Researcher: What is the target, and where does the binder sit?

Modeller: It is the C-terminal domain-containing protein of a TetR family transcriptional regulator from Streptomyces. The site is largely helical, with an arginine-bearing loop alongside. All structures and outcomes here are computed predictions, untested by experiment.

Researcher: The target sequence is: MSVEDLVKATGVKPGSLYSAVNTAIENAAEDDEAAAVVRGHLARLERCMTHALENAARRGRVRASLDCSGSAKLLVATCQGLMVVGKADPDEKLLRAIVDNAFLALV

The starting binder, a nanobody numbered sequentially along its chain, is: QVQLVESGGGVVQAGGSLRLSCAASGSDISSDLMAWYRQAPGNVRRLVAAIGGTNGKANYEDSVRGRFTISRDNAENTVSLQMNSLKPEDTAIYYCNVLSLLHIFSPSLESWGQGTQVTVSS

In silico complex, binder last:
């Protein structure tokens, strides 16, 4: 799966992704098997983001010394947070501020 | 589709200053996350500085922090890079662009202007 495919999928069905993850998290609190599934999905997303950031660092688009694994964790958490905030308060200015700060941290 | 034109480069002695300008046309960039990049010979285009669209917050690559200042002029639809205390290592072609998911994660979708040459002699 390319980064372009991920962007397309996210842009097409962001609410569906949020709903699936949120439902799995709720079940994880009550079920060890559900918790493992949630951990697996988050770990895969983090690995994909880590690889994308490593590639971007090699291309010079983010700082060369970036902790790509740590930044990937932060970006994954931020994406989930954007879905929660955007659902509760679809204020473009607020969401843009969150995105701006997340990307500025990669400089 | 936005068109970005870089200008203000030139030849300057070490310790000198230059101010680069990035003029946008075809679209308003006042709320866009904007960045300057530079490409030295044999190297990739590397991020130098970025400025946010909503509150003007900026961040800088470590080697230029304290020497370079990125700024925005929304009335002129421009982004500028003030470069002080220039060093020979700053010699490069400088480019401006939008800092976006496409530029970070989708290199095949990147589009670049001609850039502006900065040459710092010792």
């Amino acid at each position: 799966m390319s980064v372009e495919d991920l962007v397309k999928a996210t842009g097409v069905k962001p609410g569906s992704l949020y709903s699936a993850v949120n439902t799995a998290i709720e079940n994880a609190a009550e079920d060890d098997e559900a918790a493992a599934v949630v951990r697996g999905h988050l770990a895969r997303l983090e690995r994909c983001m880590t690889h994308a950031l490593e590639n971007a660092a090699r291309r010079g688009r983010v700082r060369a010394s970036l902790d790509c694994s740590g930044s990937a964790k932060l970006l994954v958490a931020t994406c989930q947070g954007l879905m929660v905030v955007g659902k509760a308060d679809p204020d473009e200015k607020l969401l843009r501020a969150i995105v701006d700060n997340a990307f500025l941290a990669l400089v | 589709q936005v068109q970005l034109v870089e200008s203000g480069g030139g030849v300057v002695q070490a310790g000198g200053s230059l101010r680069l300008s990035c003029a946008a046309s075809g679209s308003d960039i006042s709320s866009d996350l904007m960045a300057w990049y530079r490409q030295a010979p044999g190297n990739v285009r590397r991020l130098v500085a970025a400025i946010g669209g909503t509150n003007g917050k900026a961040n800088y690559e470590d080697s230029v922090r304290g020497r370079f200042t990125i700024s925005r002029d929304n009335a002129e639809n421009t982004v500028s890079l003030q470069m002080n205390s220039l060093k020979p290592e700053d010699t490069a072609i400088y480019y401006c662009n939008v800092l976006s998911l496409l530029h970070i994660f989708s290199p095949s979708l990147e589009s670049w202007g001609q850039g502006t040459q900065v040459t710092v002699s010792s």

Suppose it gets phenylalanine in place of Lys57 in CDR2 and arginine in place of Ser106 in CDR3. What happens to binding?

Modeller: Predicted binding stays put. Position 57 trades a hydrogen bond with target Asn101 for packing against target Leu104, while the new arginine only grazes target Lys8. The starting design remains the current lead.

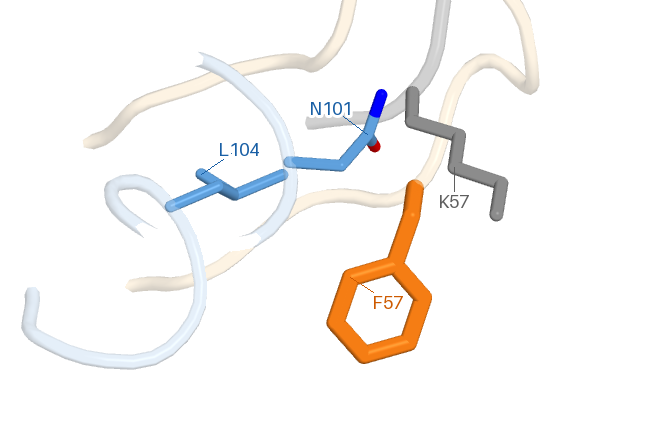
Phenylalanine in place of Lys57 near target Asn101 and Leu104, with the old side chain gray, the new one orange and target residues blue. Dashes in these pictures mark polar contacts in a single prediction; the text follows the consensus of the predictions, so the two can differ.

Researcher: Does glutamate in place of Asp32, in CDR1, make a better binder?

Modeller: No, it is predicted to be no different. Neither acid makes steady contact with the target in this candidate or the current lead.

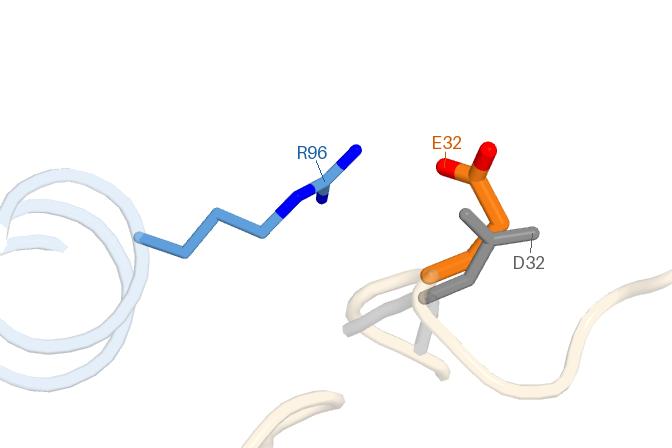
Glutamate in place of Asp32, with target Arg96.

Researcher: With glutamine in place of Glu110, in CDR3, would it lose grip?

Modeller: Yes, its predicted grip loosens sharply, and no reliable bound arrangement emerges. Glu110 forms salt bridges with target Arg59 and Arg61. Glutamine is similar in size but neutral, so the charge appears essential.

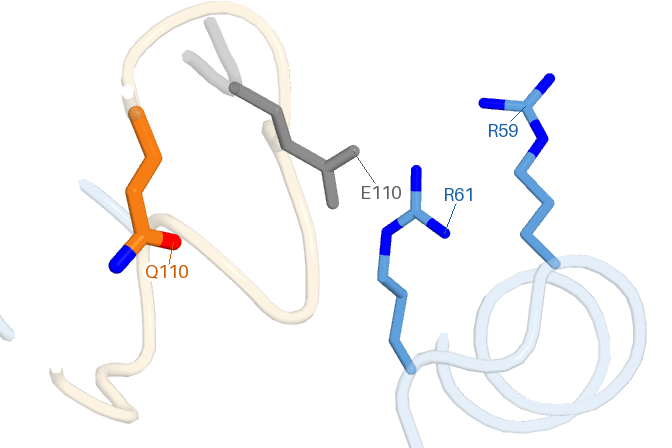
Glutamine in place of Glu110, with target Arg59 and Arg61.

Researcher: How do valine in place of Ala50, serine in place of Ile104 and valine in place of Glu110 alter recognition?

Modeller: Predicted recognition worsens greatly, leaving no trustworthy pose. Ala50, in CDR2, only brushes the target, but Ile104, in CDR3, nestles against target Leu53, Ala56 and Val62. Losing Glu110's charge could explain the result alone, so the other swaps cannot be judged.

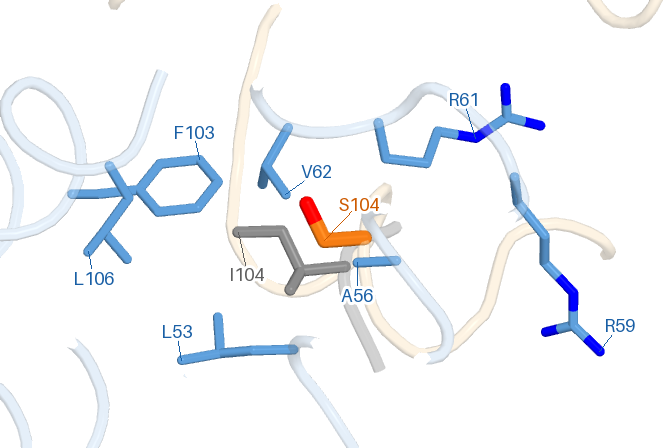
Serine in place of Ile104, with target residues including Leu53, Ala56 and Val62.

Researcher: How would threonine in place of both Ile104 and Ser106 fare?

Modeller: Likely worse than the current lead. The binder's Thr104 touches target Phe103 but loses isoleucine's hydrophobic contacts and its backbone hydrogen bond to target Arg59. Position 106 makes no steady contact either way, so I suspect the smaller, more polar residue at 104.

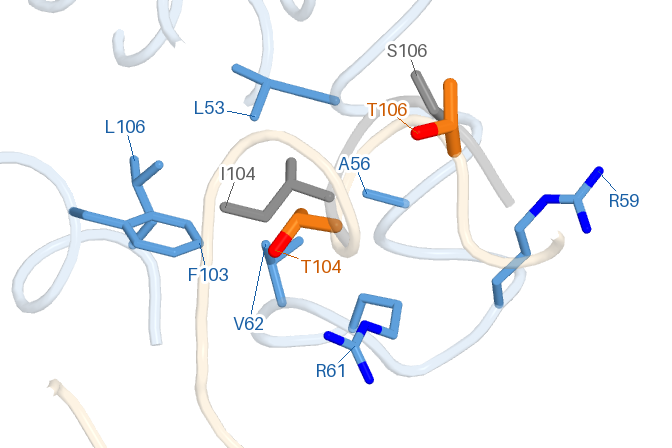
Threonine in place of Ile104 and Ser106, with target residues including Leu53, Val62 and Phe103.

Researcher: Is arginine in place of Lys57 likely to harm binding?

Modeller: No, it is predicted to be neutral. Both long, basic side chains donate a hydrogen bond to target Asn101.

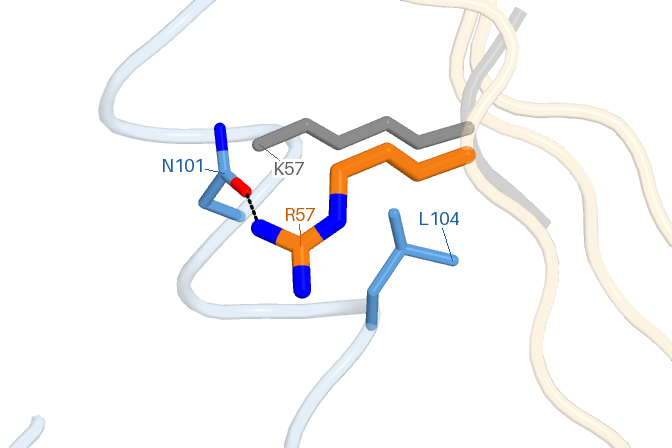
Arginine in place of Lys57, with target Asn101 and Leu104.

Researcher: What happens with serine in place of Ile104, valine in place of Phe105 and leucine in place of Pro107?

Modeller: Predicted binding falls steeply, and the binder finds no dependable placement. Besides Ile104's contacts, these CDR3 swaps disturb Phe105 against target Met49 and Ala52, and Pro107 against target Arg59. Shrinking two neighbouring hydrophobic residues is a plausible cause.

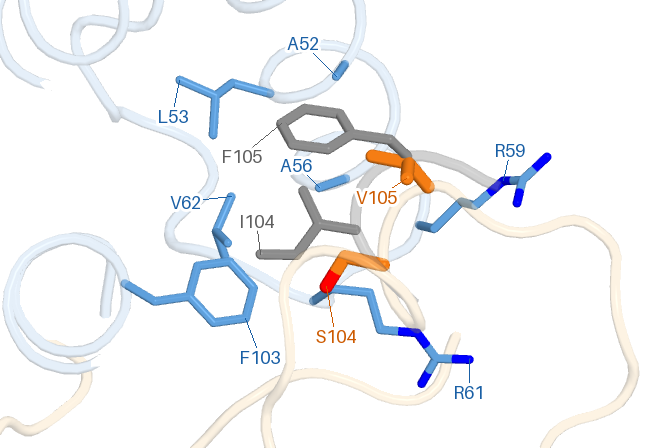
Serine in place of Ile104 and valine in place of Phe105, with target residues including Ala52, Leu53 and Val62.

Researcher: Do threonine in place of Gly53, in CDR2, and leucine in place of Pro107 make a better binder?

Modeller: No, the prediction is about the same. Threonine keeps the backbone hydrogen bond to target Asp100, adds another and rests against target Arg96. Leucine loses proline's contact with target Arg59. The gains and losses may cancel.

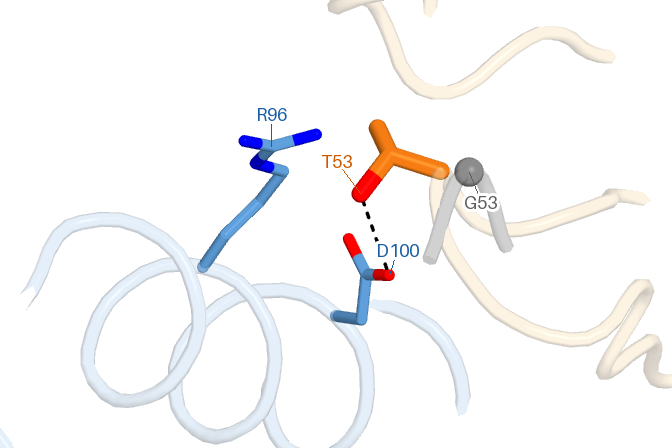
Threonine in place of Gly53, with target Arg96 and Asp100.

Researcher: Would glutamate in place of Asp32, with valine in place of both Leu33 and Met34, loosen its grip?

Modeller: No, the modelled grip stays the same. In CDR1, Glu32 now forms a salt bridge with target Arg96, but the shorter Val33 keeps only target Asp100, losing target Phe103 and Leu104. Position 34 has no steady contact before or after.

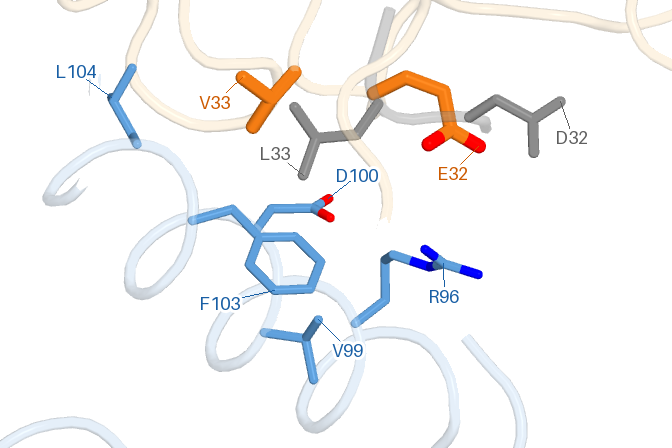
Valine in place of Leu33 and glutamate in place of Asp32, with target residues including Arg96, Asp100 and Phe103.

Researcher: How does arginine in place of Glu110 alter recognition?

Modeller: Predicted recognition is far worse, with no convincing complex. A positive charge replaces the partner of target Arg59 and Arg61. Repulsion may contribute, but neutral glutamine also fares badly, so the missing acid is probably enough.

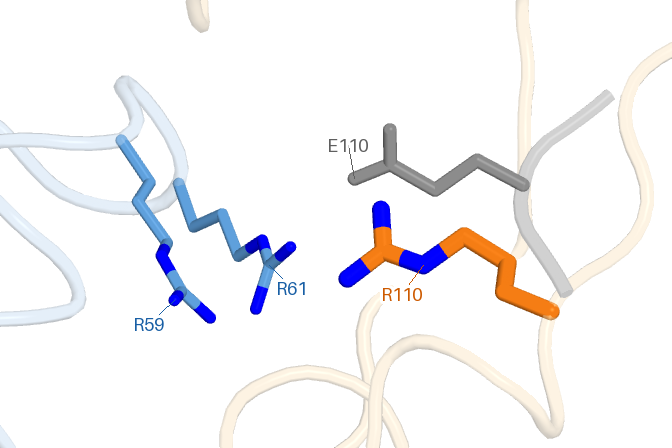
Arginine in place of Glu110, with target Arg59 and Arg61.

Researcher: How would arginine in place of Pro107 fare?

Modeller: Likely worse than the current lead. It still lies against target Arg59, but the binder loses backbone hydrogen bonds from His103 to target Arg59 and from framework Arg45 to target Arg61. Since the leucine candidate holds level, added positive charge seems a likelier cause than losing proline.

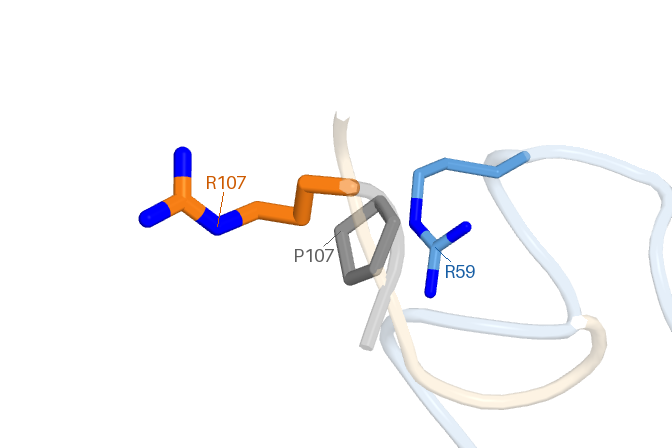
Arginine in place of Pro107, with target Arg59.

Researcher: Are glutamate in place of Asp32, glutamate in place of Thr54 and threonine in place of Asn55 likely to be harmful?

Modeller: No, they are predicted to help. In CDR2, Glu54 gives up one hydrogen bond to target Asp100 but extends its packing from target Arg96 to Lys93 and Ala97, where an acid suits the basic surroundings. Position 55, previously without steady contact, now hydrogen-bonds to target Asp100 through backbone and side chain. Glu32 makes no steady contact and is neutral alone, which points to the CDR2 pair. All three carry forward in the current lead.

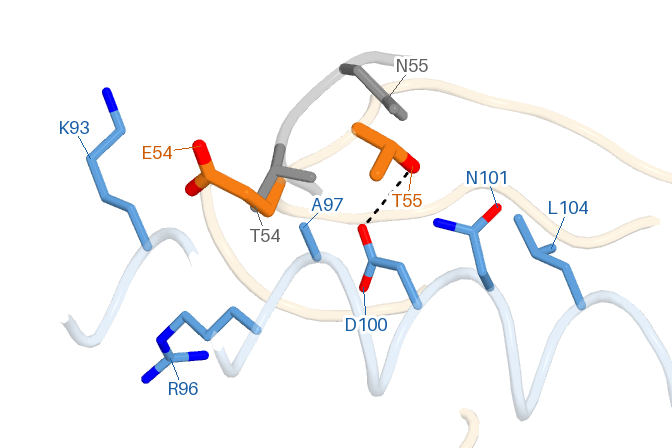
Glutamate in place of Thr54 and threonine in place of Asn55, with target residues including Lys93, Arg96, Ala97 and Asp100.

Researcher: What happens with arginine in place of both Thr55 and Phe105?

Modeller: Predicted binding drops sharply. The binder's Arg55 loses the bonds to target Asp100 and sits near the like-charged target Lys93. Its Arg105 gives up the aromatic packing on target Met49 and Ala52 for glancing contacts. Either swap could be responsible.

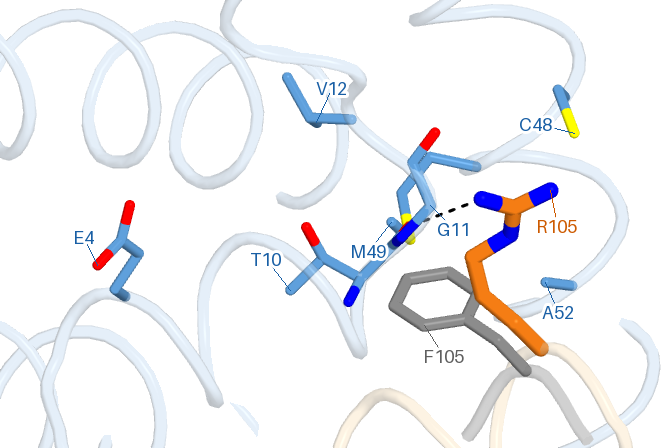
Arginine in place of Phe105, with target residues including Thr10, Gly11, Met49 and Ala52.

Researcher: Does isoleucine in place of Leu101, in CDR3, make a better binder?

Modeller: No, it is predicted to be no different. These equally sized hydrophobic residues both lean on target Phe103.

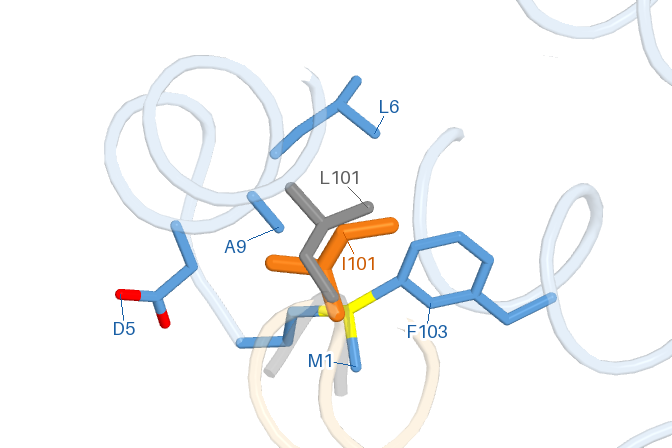
Isoleucine in place of Leu101, with target residues including Phe103.

Researcher: Would tryptophan in place of Leu101 and glutamate in place of Ser108 cost it grip?

Modeller: No, its predicted grip tightens. Where leucine reaches only target Phe103, the broad indole ring also meets target Leu75, Val99, Ala102 and Leu106. Position 108 makes no steady contact either way, so filling that hydrophobic patch is the likely reason, though tryptophan is not assessed alone. Both swaps join the current lead.

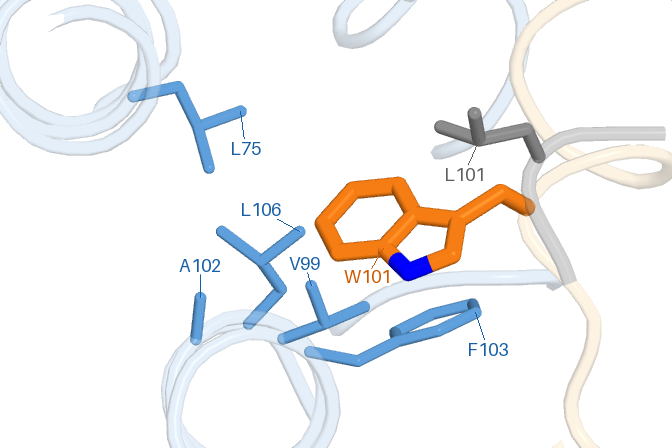
Tryptophan in place of Leu101, with target Leu75, Val99, Ala102, Phe103 and Leu106.

Researcher: How does asparagine in place of Leu99, in CDR3, alter recognition?

Modeller: Predicted recognition improves. Leucine touches target Phe103 and Val107, whereas asparagine makes no steady contact. The binder's Leu47 and Ala50 now reach target Phe103, so the interface may settle differently, but the contacts do not clearly explain the gain. Asn99 stays in the current lead.

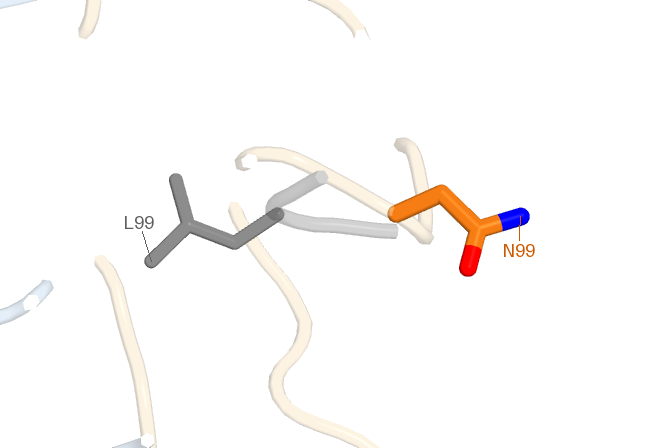
Asparagine in place of Leu99, with the old binder laid onto the new pose and no target residue close enough to draw.

Researcher: How would arginine in place of Ser31, in CDR1, fare?

Modeller: Likely on par with the current lead. It keeps the backbone hydrogen bond to target Arg96 and gains a salt bridge with target Glu92, but repulsion from that same arginine may offset the benefit. Ser31 stays.

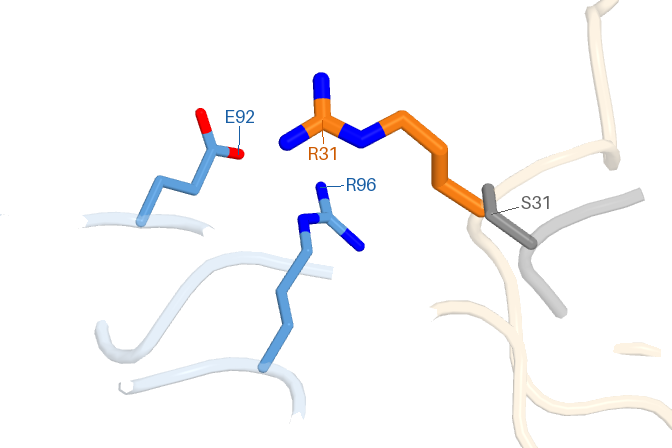
Arginine in place of Ser31, with target Glu92 and Arg96.

Researcher: Which design is best overall?

Modeller: The one carrying Glu32, Glu54, Thr55, Asn99, Trp101 and Glu108. It is predicted to bind far better than the start, with a confidently modelled interface. Its sequence is: QVQLVESGGGVVQAGGSLRLSCAASGSDISSELMAWYRQAPGNVRRLVAAIGGETGKANYEDSVRGRFTISRDNAENTVSLQMNSLKPEDTAIYYCNVNSWLHIFSPELESWGQGTQVTVSS

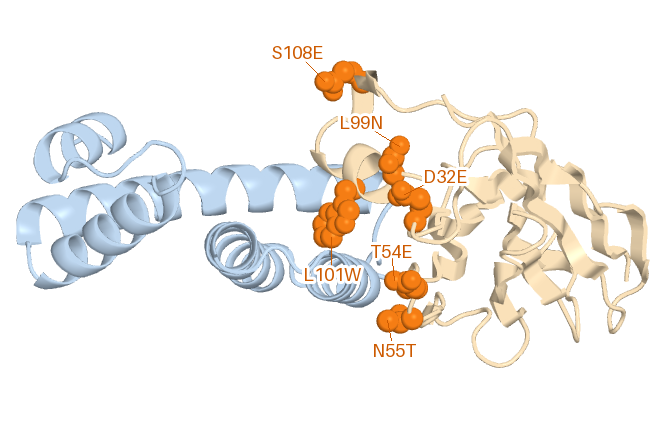
The final complex, with the target pale blue, the binder pale orange and side chains that differ from the start as orange spheres.

Researcher: So what does this target want from a binder?

Modeller: The predictions most clearly favor an acid at binder position 110, facing target Arg59 and Arg61. They also favor large hydrophobic residues in CDR3: Trp101 on the patch around target Phe103, Ile104 against target Leu53, Ala56 and Val62, and Phe105 against target Met49 and Ala52. That evidence comes largely from combined swaps.

The binder's Glu54 and Thr55 are favored as a pair near target Lys93 and Asp100, although Thr55's contacts do not persist in the final model. Binder position 99 does better with asparagine than leucine, while 57 tolerates lysine, arginine or phenylalanine. The framework contributes too, with Arg45 and Leu47 making backbone hydrogen bonds to the target's loop.

In the binder, the predictions argue against removing the charge at 110, putting small polar residues at 104, and placing arginine at 107 or at 55 and 105 together.